The target, an archaeal DUF4258 domain-containing protein: MKFQIIGTEEKPKGRLYKIDVDSLKLHLLFTHHSLDRISVWGLSIEQVLDALIFPEEVVTGHFNRFIAHKRHDKHVVRAVYEYDIKLPVLITVYYPSADRYFEGGEKYADKILT

The starting design, a 73-residue minibinder: DEYRYYTREEYERAYRAGEVKNGRPVNVYIVRFSDGTERVAYSFEEAKRILNEAEARGDDDAYVYIFVYFRAQ

Backbone model:
């Protein structure tokens, strides 16, 4: 299943992405911090959106947050997000190697979330 | 072995009561209609069908948002 970015809107907290998924319209907000982290990891916005919209798994994070996981080649996108009422808000992102993630699962997961 | 879906509030309440454990967060797709009511879909295809039905009855302002429920036994 594919998606298209059909619009963006600048908000005080970050950038709102308007997405079309097979004629369904979705909104996701990326905080300024998350946008910076995406750039630092050398990821595209589309890779992170793919993880948020079509995750391979979702797990609970700290506080009231969730983490979407999606493997890309030898790495895993780990997108940490929360809900502002009905709006998913991306807080930060990590891009660990899959070997580190799976080999050191318990230890690595703690480092990623903290 | 039959799974049930819980809102976060429902799951937390059931968990505290010892009625469930090992709940897993999963994406759900909520269709919100123009009259403010909502239906929950468990796939994009189901959400698409619900939205198409709304459009057929004249609700062109219905929309879908992704949310998280808990799936547990």
């Amino acid at each position: 299943m594919k998606f298209q970015i059909i619009g963006t809107e600048e908000k005080p907290k970050g950038r709102l992405y308007k997405i079309d998924v097979d004629s369904l319209k979705l909104h996701l907000l990326f905080t300024h911090h998350s946008l910076d982290r995406i750039s630092v990891w050398g990821l595209s916005i589309e890779q992170v959106l793919d993880a948020l919209i079509f995750p391979e798994e979702v797990v609970t994070g700290h506080f009231n947050r969730f983490i979407a996981h999606k493997r890309h080649d030898k790495h895993v996108v780990r997108a940490v997000y929360e809900y502002d009422i009905k709006l998913p808000v991306l807080i930060t992102v990590y891009y660990p190697s899959a070997d580190r993630y799976f080999e050191g699962g318990e230890k690595y997961a703690d480092k990623i979330l903290t | 072995d039959e799974y049930r879906y819980y809102t976060r509030e429902e799951y937390e309440r059931a968990y505290r009561a010892g009625e469930v454990k090992n709940g897993r967060p999963v994406n759900v797709y909520i269709v919100r209609f123009s009259d403010g009511t909502e239906r929950v879909a468990y796939s994009f295809e189901e959400a698409k069908r619900i939205l198409n039905e709304a459009e057929a009855r004249g609700d062109d302002d219905a929309y879908v948002y992704i949310f998280v429920y808990f799936r547990a036994q």

The site lay largely on target strands. Binder strands 2 and 4 covered target V58, T60, F66 and Y83, with K86 on a neighboring loop, while binder helix 2 met target M1, V21, D22 and L24. All structures and outcomes here were predicted from modeled complexes, not measured.

## Round 1: V68T

V68, on binder strand 4, rested against target F66 and Y83. V68T was predicted to be beneficial and became the running best. Threonine kept those contacts and hydrogen-bonded to target Y81 and Y83, suggesting that the spot suited a hydroxyl on a valine-sized frame.

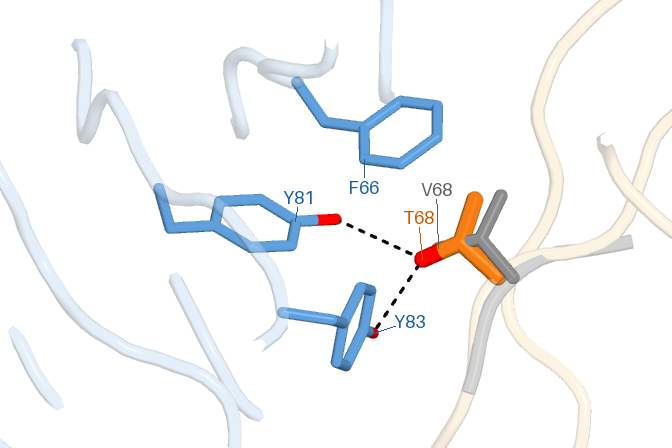
V68T near target F66, Y81 and Y83, with the old side chain gray, the new one orange and target residues blue. Dashes in these pictures mark polar contacts in a single prediction; the text counts only contacts that most of the models share.

## Round 2: N27K and R32K

On binder strand 2, N27 grazed the area around target P55 and V58, and R32 sat near the like-charged target K86. With N27K and R32K, predicted affinity was far lower. No reliable pose emerged; placing K27's charge beside nonpolar residues was one possible cause.

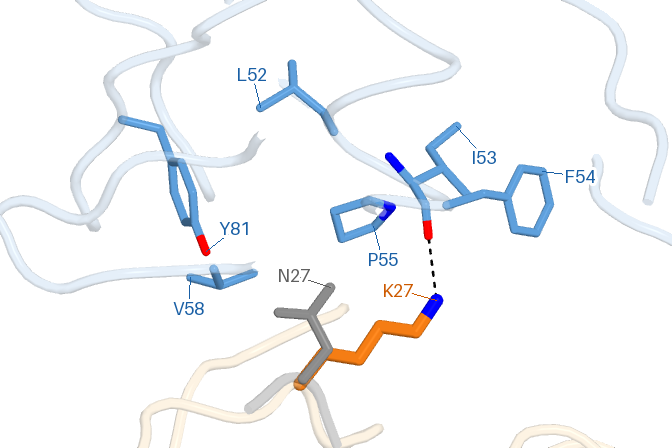
N27K near target L52, I53, P55 and V58.

## Round 3: R8F

R8F replaced a helix 1 arginine that hydrogen-bonded to target N64 and touched target F66. It was expected to reduce affinity sharply. Phenylalanine met target L113 instead, probably a poor exchange for hydrogen bonds its ring could not make.

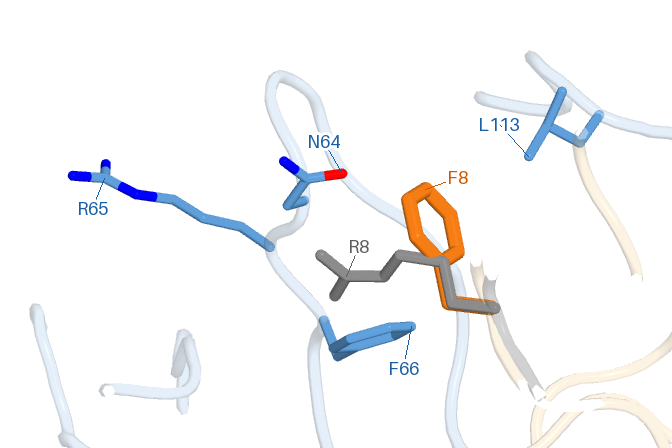
R8F near target N64, F66 and L113.

## Round 4: N27I and F67M

Binder N27 still only brushed the target, while F67 on strand 4 touched target Y83 and K86. Together, N27I and F67M raised predicted affinity and were carried forward. Isoleucine settled against target P55 and V58, and methionine retained Y83. Better nonpolar packing at position 27 was plausible, though neither edit was tested alone.

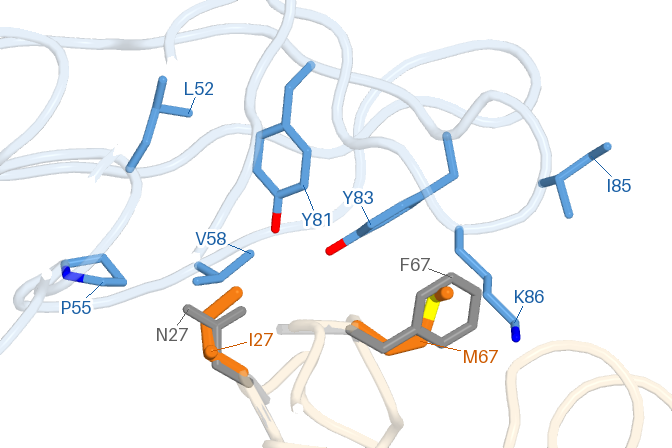
N27I and F67M near target P55, V58, Y83 and K86.

## Round 5: Y63R and F70G

On binder strand 4, Y63 hydrogen-bonded to target K86, and F70 covered target T60 and F66. Y63R with F70G was predicted to be strongly deleterious. The complex could not be modeled confidently. Glycine may have left the patch uncovered, and arginine may have repelled the lysine.

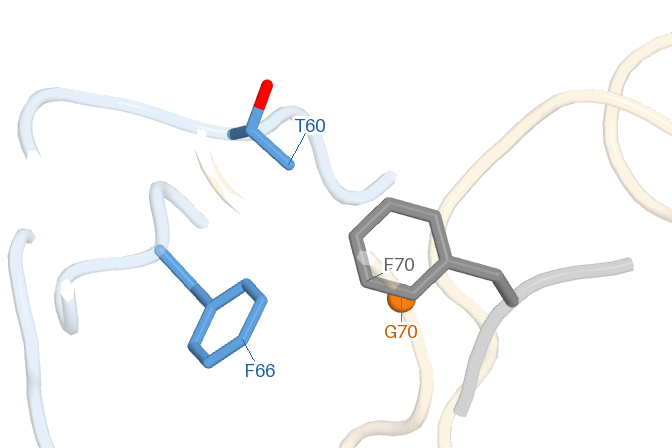
F70G near target T60 and F66.

## Round 6: P25R and T68K

Binder P25, on strand 2, lay against target V58, V59, T60 and F66, and binder T68 bonded to the two target tyrosines. Predicted affinity fell steeply with P25R and T68K. No dependable pose resulted, perhaps because long, charged side chains fitted poorly where compact ones had been.

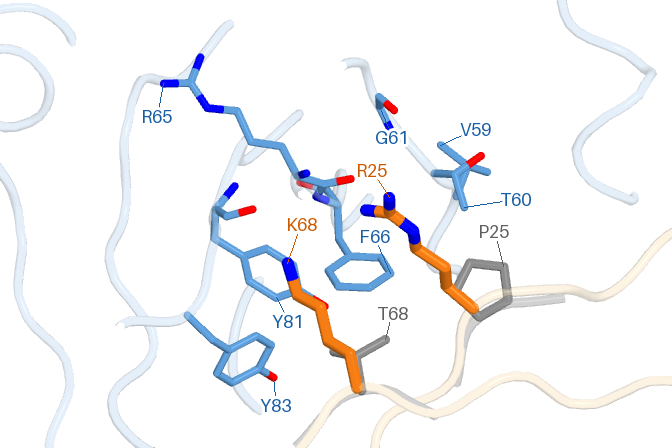
P25R and T68K, overlaid on the earlier pose, near target T60, F66, Y81 and Y83.

## Round 7: F44L and T68V

F44L shortened a helix 2 residue touching target V21, D22 and L24, while T68V removed the hydroxyl beside target Y81 and Y83. The pair was expected to reduce affinity. Leucine touched target M1, V21 and L24; valine packed without hydrogen bonds, a likely cost given round 1.

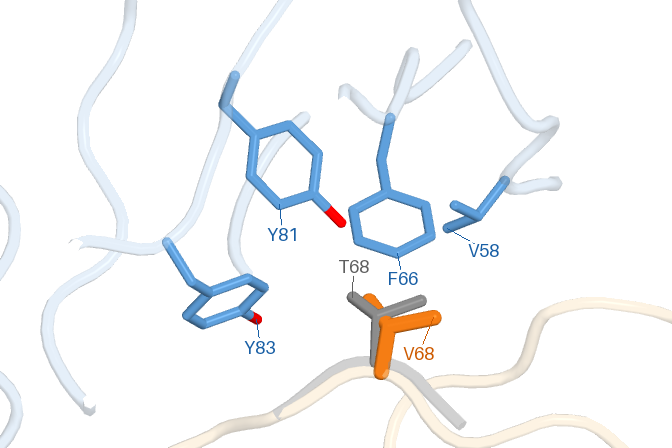
T68V near target F66, Y81 and Y83.

## Round 8: R8P and T68S

Binder R8 bonded to the backbone of target N64, and binder T68 to target Y81 and Y83. R8P with T68S gave much lower predicted affinity and no trustworthy pose. Proline could have disturbed helix 1 and lost arginine's bond, while serine lacked threonine's methyl for packing.

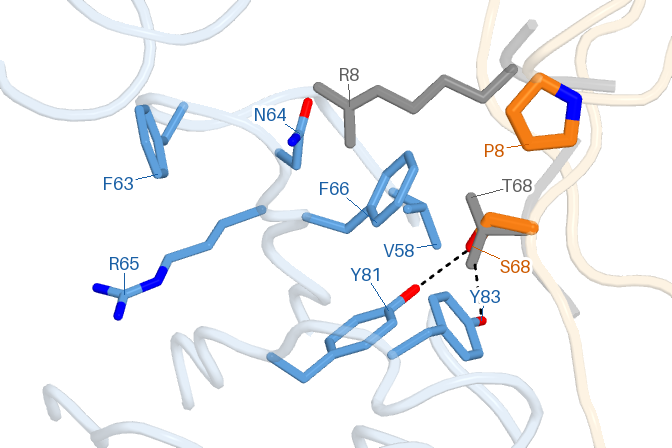
T68S and R8P near target N64, F66, Y81 and Y83.

## Round 9: P25K and A47L

Binder P25 covered target V58 to T60 and F66, whereas A47 on helix 2 scarcely reached target L24. P25K with A47L was predicted to be deleterious. The pose changed, with lysine forming a salt bridge to target E57 and contacting D110 to I112; leucine gained nothing. The new contacts apparently did not make up for the original fit.

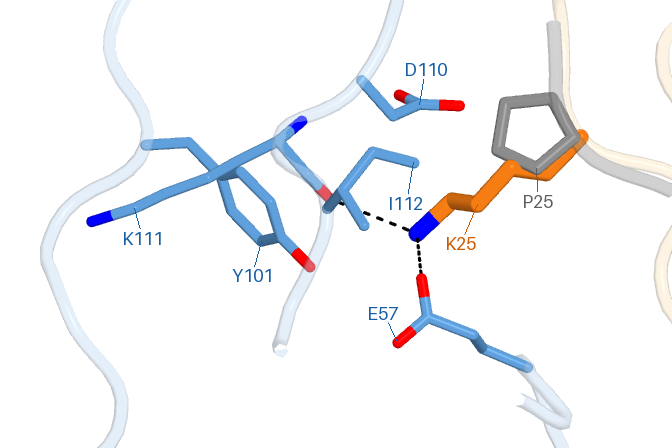
P25K near target E57, D110, K111 and I112, with the old binder overlaid on the new pose.

## Round 10: R32E and M67V

R32E reversed the charge near target K86, and M67V shortened a residue resting on target Y83. Predicted affinity was far lower. Glutamate formed a salt bridge with K86, but valine hardly reached Y83, so lost packing may have outweighed the charge pairing.

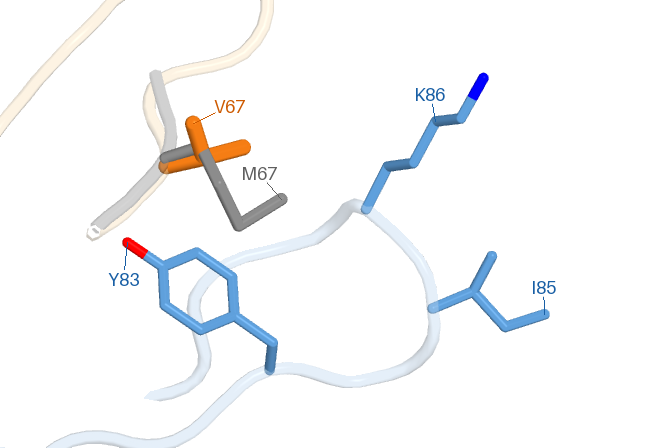
M67V near target Y83, I85 and K86.

## Round 11: Y63M and T68V

Binder Y63 hydrogen-bonded to target K86, as binder T68 did to target Y81 and Y83. Y63M with T68V was expected to reduce affinity. Methionine touched target H27, and valine stayed against F66 and Y83. Both positions lost their hydrogen bonds, the probable reason.

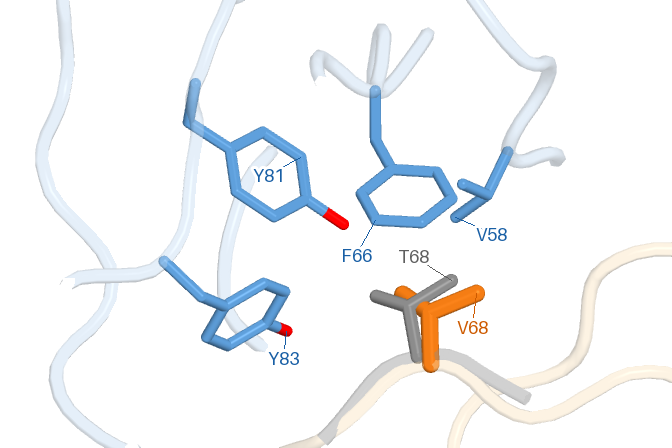
T68V near target V58, F66, Y81 and Y83.

## Round 12: I27M and Y65F

Binder I27 touched target P55 and V58, and Y65 on strand 4 leaned on target K86. I27M with Y65F was predicted to be highly deleterious. Methionine added target L52 and Y81, and phenylalanine kept K86, so the contacts did not explain the result.

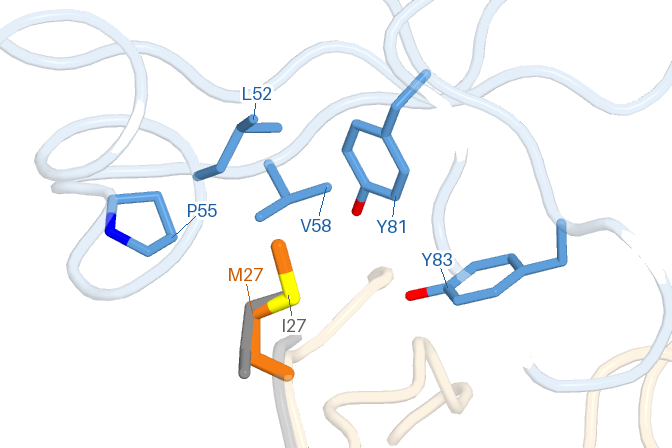
I27M near target L52, P55, V58 and Y81.

## Round 13: Y29W and N52Q

Binder Y29, on strand 2, grazed target I53; N52 on binder helix 2 had no lasting contact. Y29W with N52Q was expected to enhance affinity and became the running best. Tryptophan spread over target L24, L26, I53 and F54, while glutamine stayed unengaged. Covering this hydrophobic patch probably helped, although the edits were not separated.

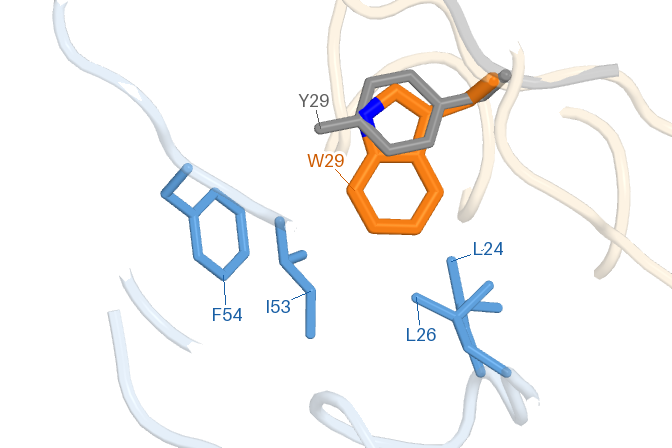
Y29W near target L24, L26, I53 and F54.

## Round 14: R24L and L51T

Binder R24, on strand 2, lacked a steady partner, and L51 on helix 2 touched target L24. R24L with L51T was predicted to be neutral and was not kept. Leucine skimmed target V58 and threonine still met target L24, suggesting some tolerance at both positions.

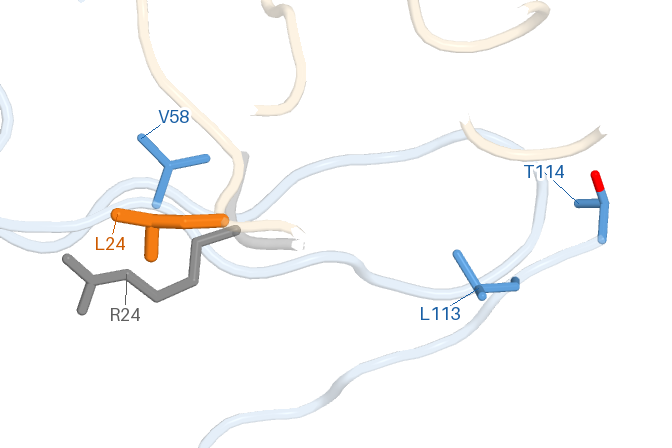
R24L near target V58, L113 and T114.

## Round 15: F44H and V64A

Binder F44 contacted target M1, V21, D22 and L24, and V64 on strand 4 also met L24. F44H with V64A left predicted affinity about the same, so the running best stood. Histidine touched target V21, D22 and F54, alanine made only glancing contacts, and binder W29 traded target I53 and F54 for V21. Gains and losses may have balanced.

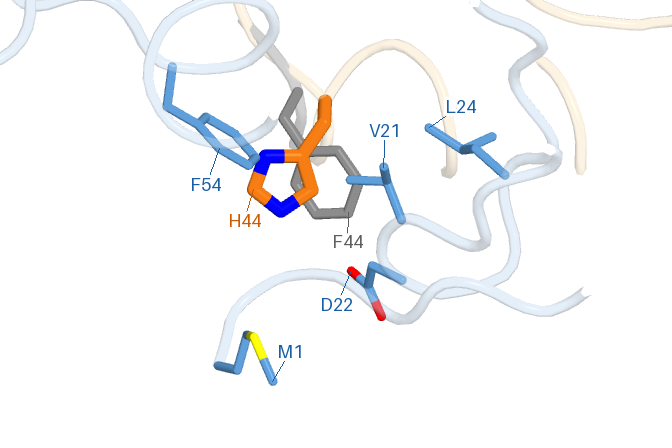
F44H near target M1, V21, D22, L24 and F54.

## Round 16: M67N and T68I

Binder M67 and T68 both lay against target Y83, with threonine bonding to it and to Y81. M67N with T68I was expected to reduce affinity greatly. Asparagine scarcely met Y83, isoleucine packed without hydrogen bonds, and binder Y63 lost its bond to target K86. Strand 4's hold had probably loosened.

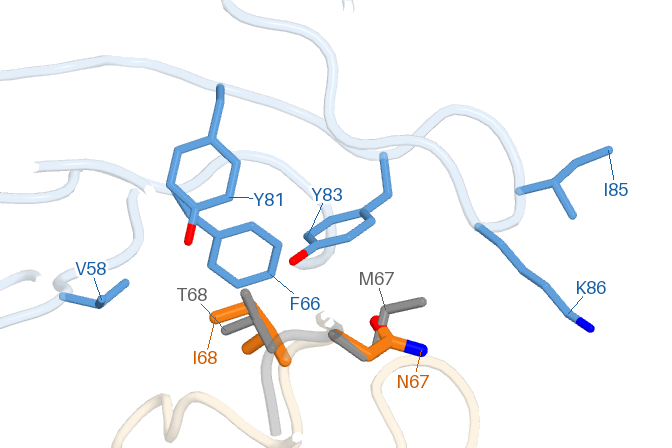
T68I and M67N near target F66, Y81, Y83 and K86.

## Round 17: W29I and F44Y

Binder W29 covered target L24, L26, I53 and F54, while binder F44 touched target M1, V21, D22 and L24. With W29I and F44Y, predicted affinity was higher, and both were kept. Isoleucine made no lasting contact, but tyrosine took over tryptophan's patch and hydrogen-bonded to the backbone of target I53. The smaller residue may have made room for it.

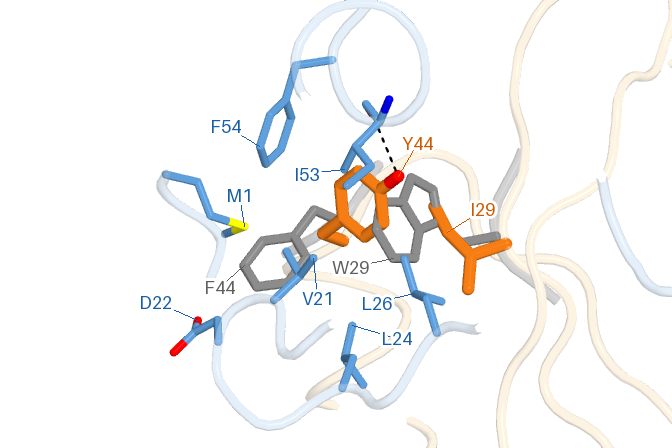
F44Y and W29I near target M1, V21, L24, L26, I53 and F54.

## The final design

The overall best came from round 17: DEYRYYTREEYERAYRAGEVKNGRPVIVIIVRFSDGTERVAYSYEEAKRILQEAEARGDDDAYVYIMTYFRAQ

It differed from the start by N27I, Y29I, F44Y, N52Q, F67M and V68T, and had far higher predicted affinity and a confidently modeled interface.

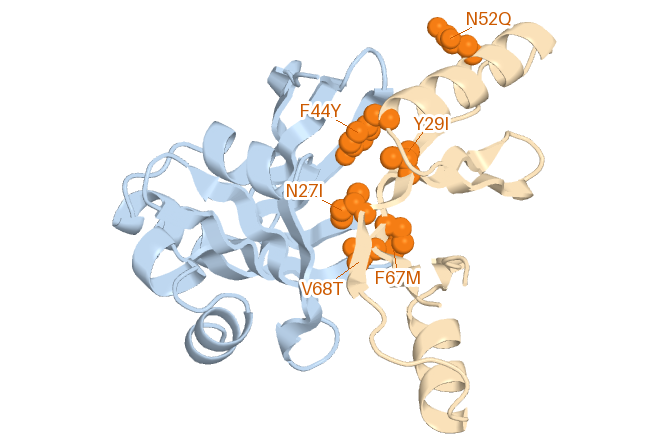
The final complex, with the target pale blue, the binder pale orange and side chains that differ from the start as orange spheres.

The predictions favored nonpolar packing supported by well-placed hydrogen bonds. Single edits gave the clearest evidence: threonine at binder position 68 for target Y81 and Y83, and arginine at 8 for target N64.

Paired edits pointed to an aromatic ring over target L24, L26, I53 and F54, best supplied by binder Y44 alongside I29. They also favored binder P25 and I27 around target V58, the reach of binder M67 to target Y83, the ring of binder F70 on target T60 and F66, and binder tyrosines 63 and 65 beside target K86.

The predictions disfavored variants that put positive charges at binder positions 25, 27 or 68, shortened 67 or 70, or gave up the hydrogen bonds at 8, 63 or 68.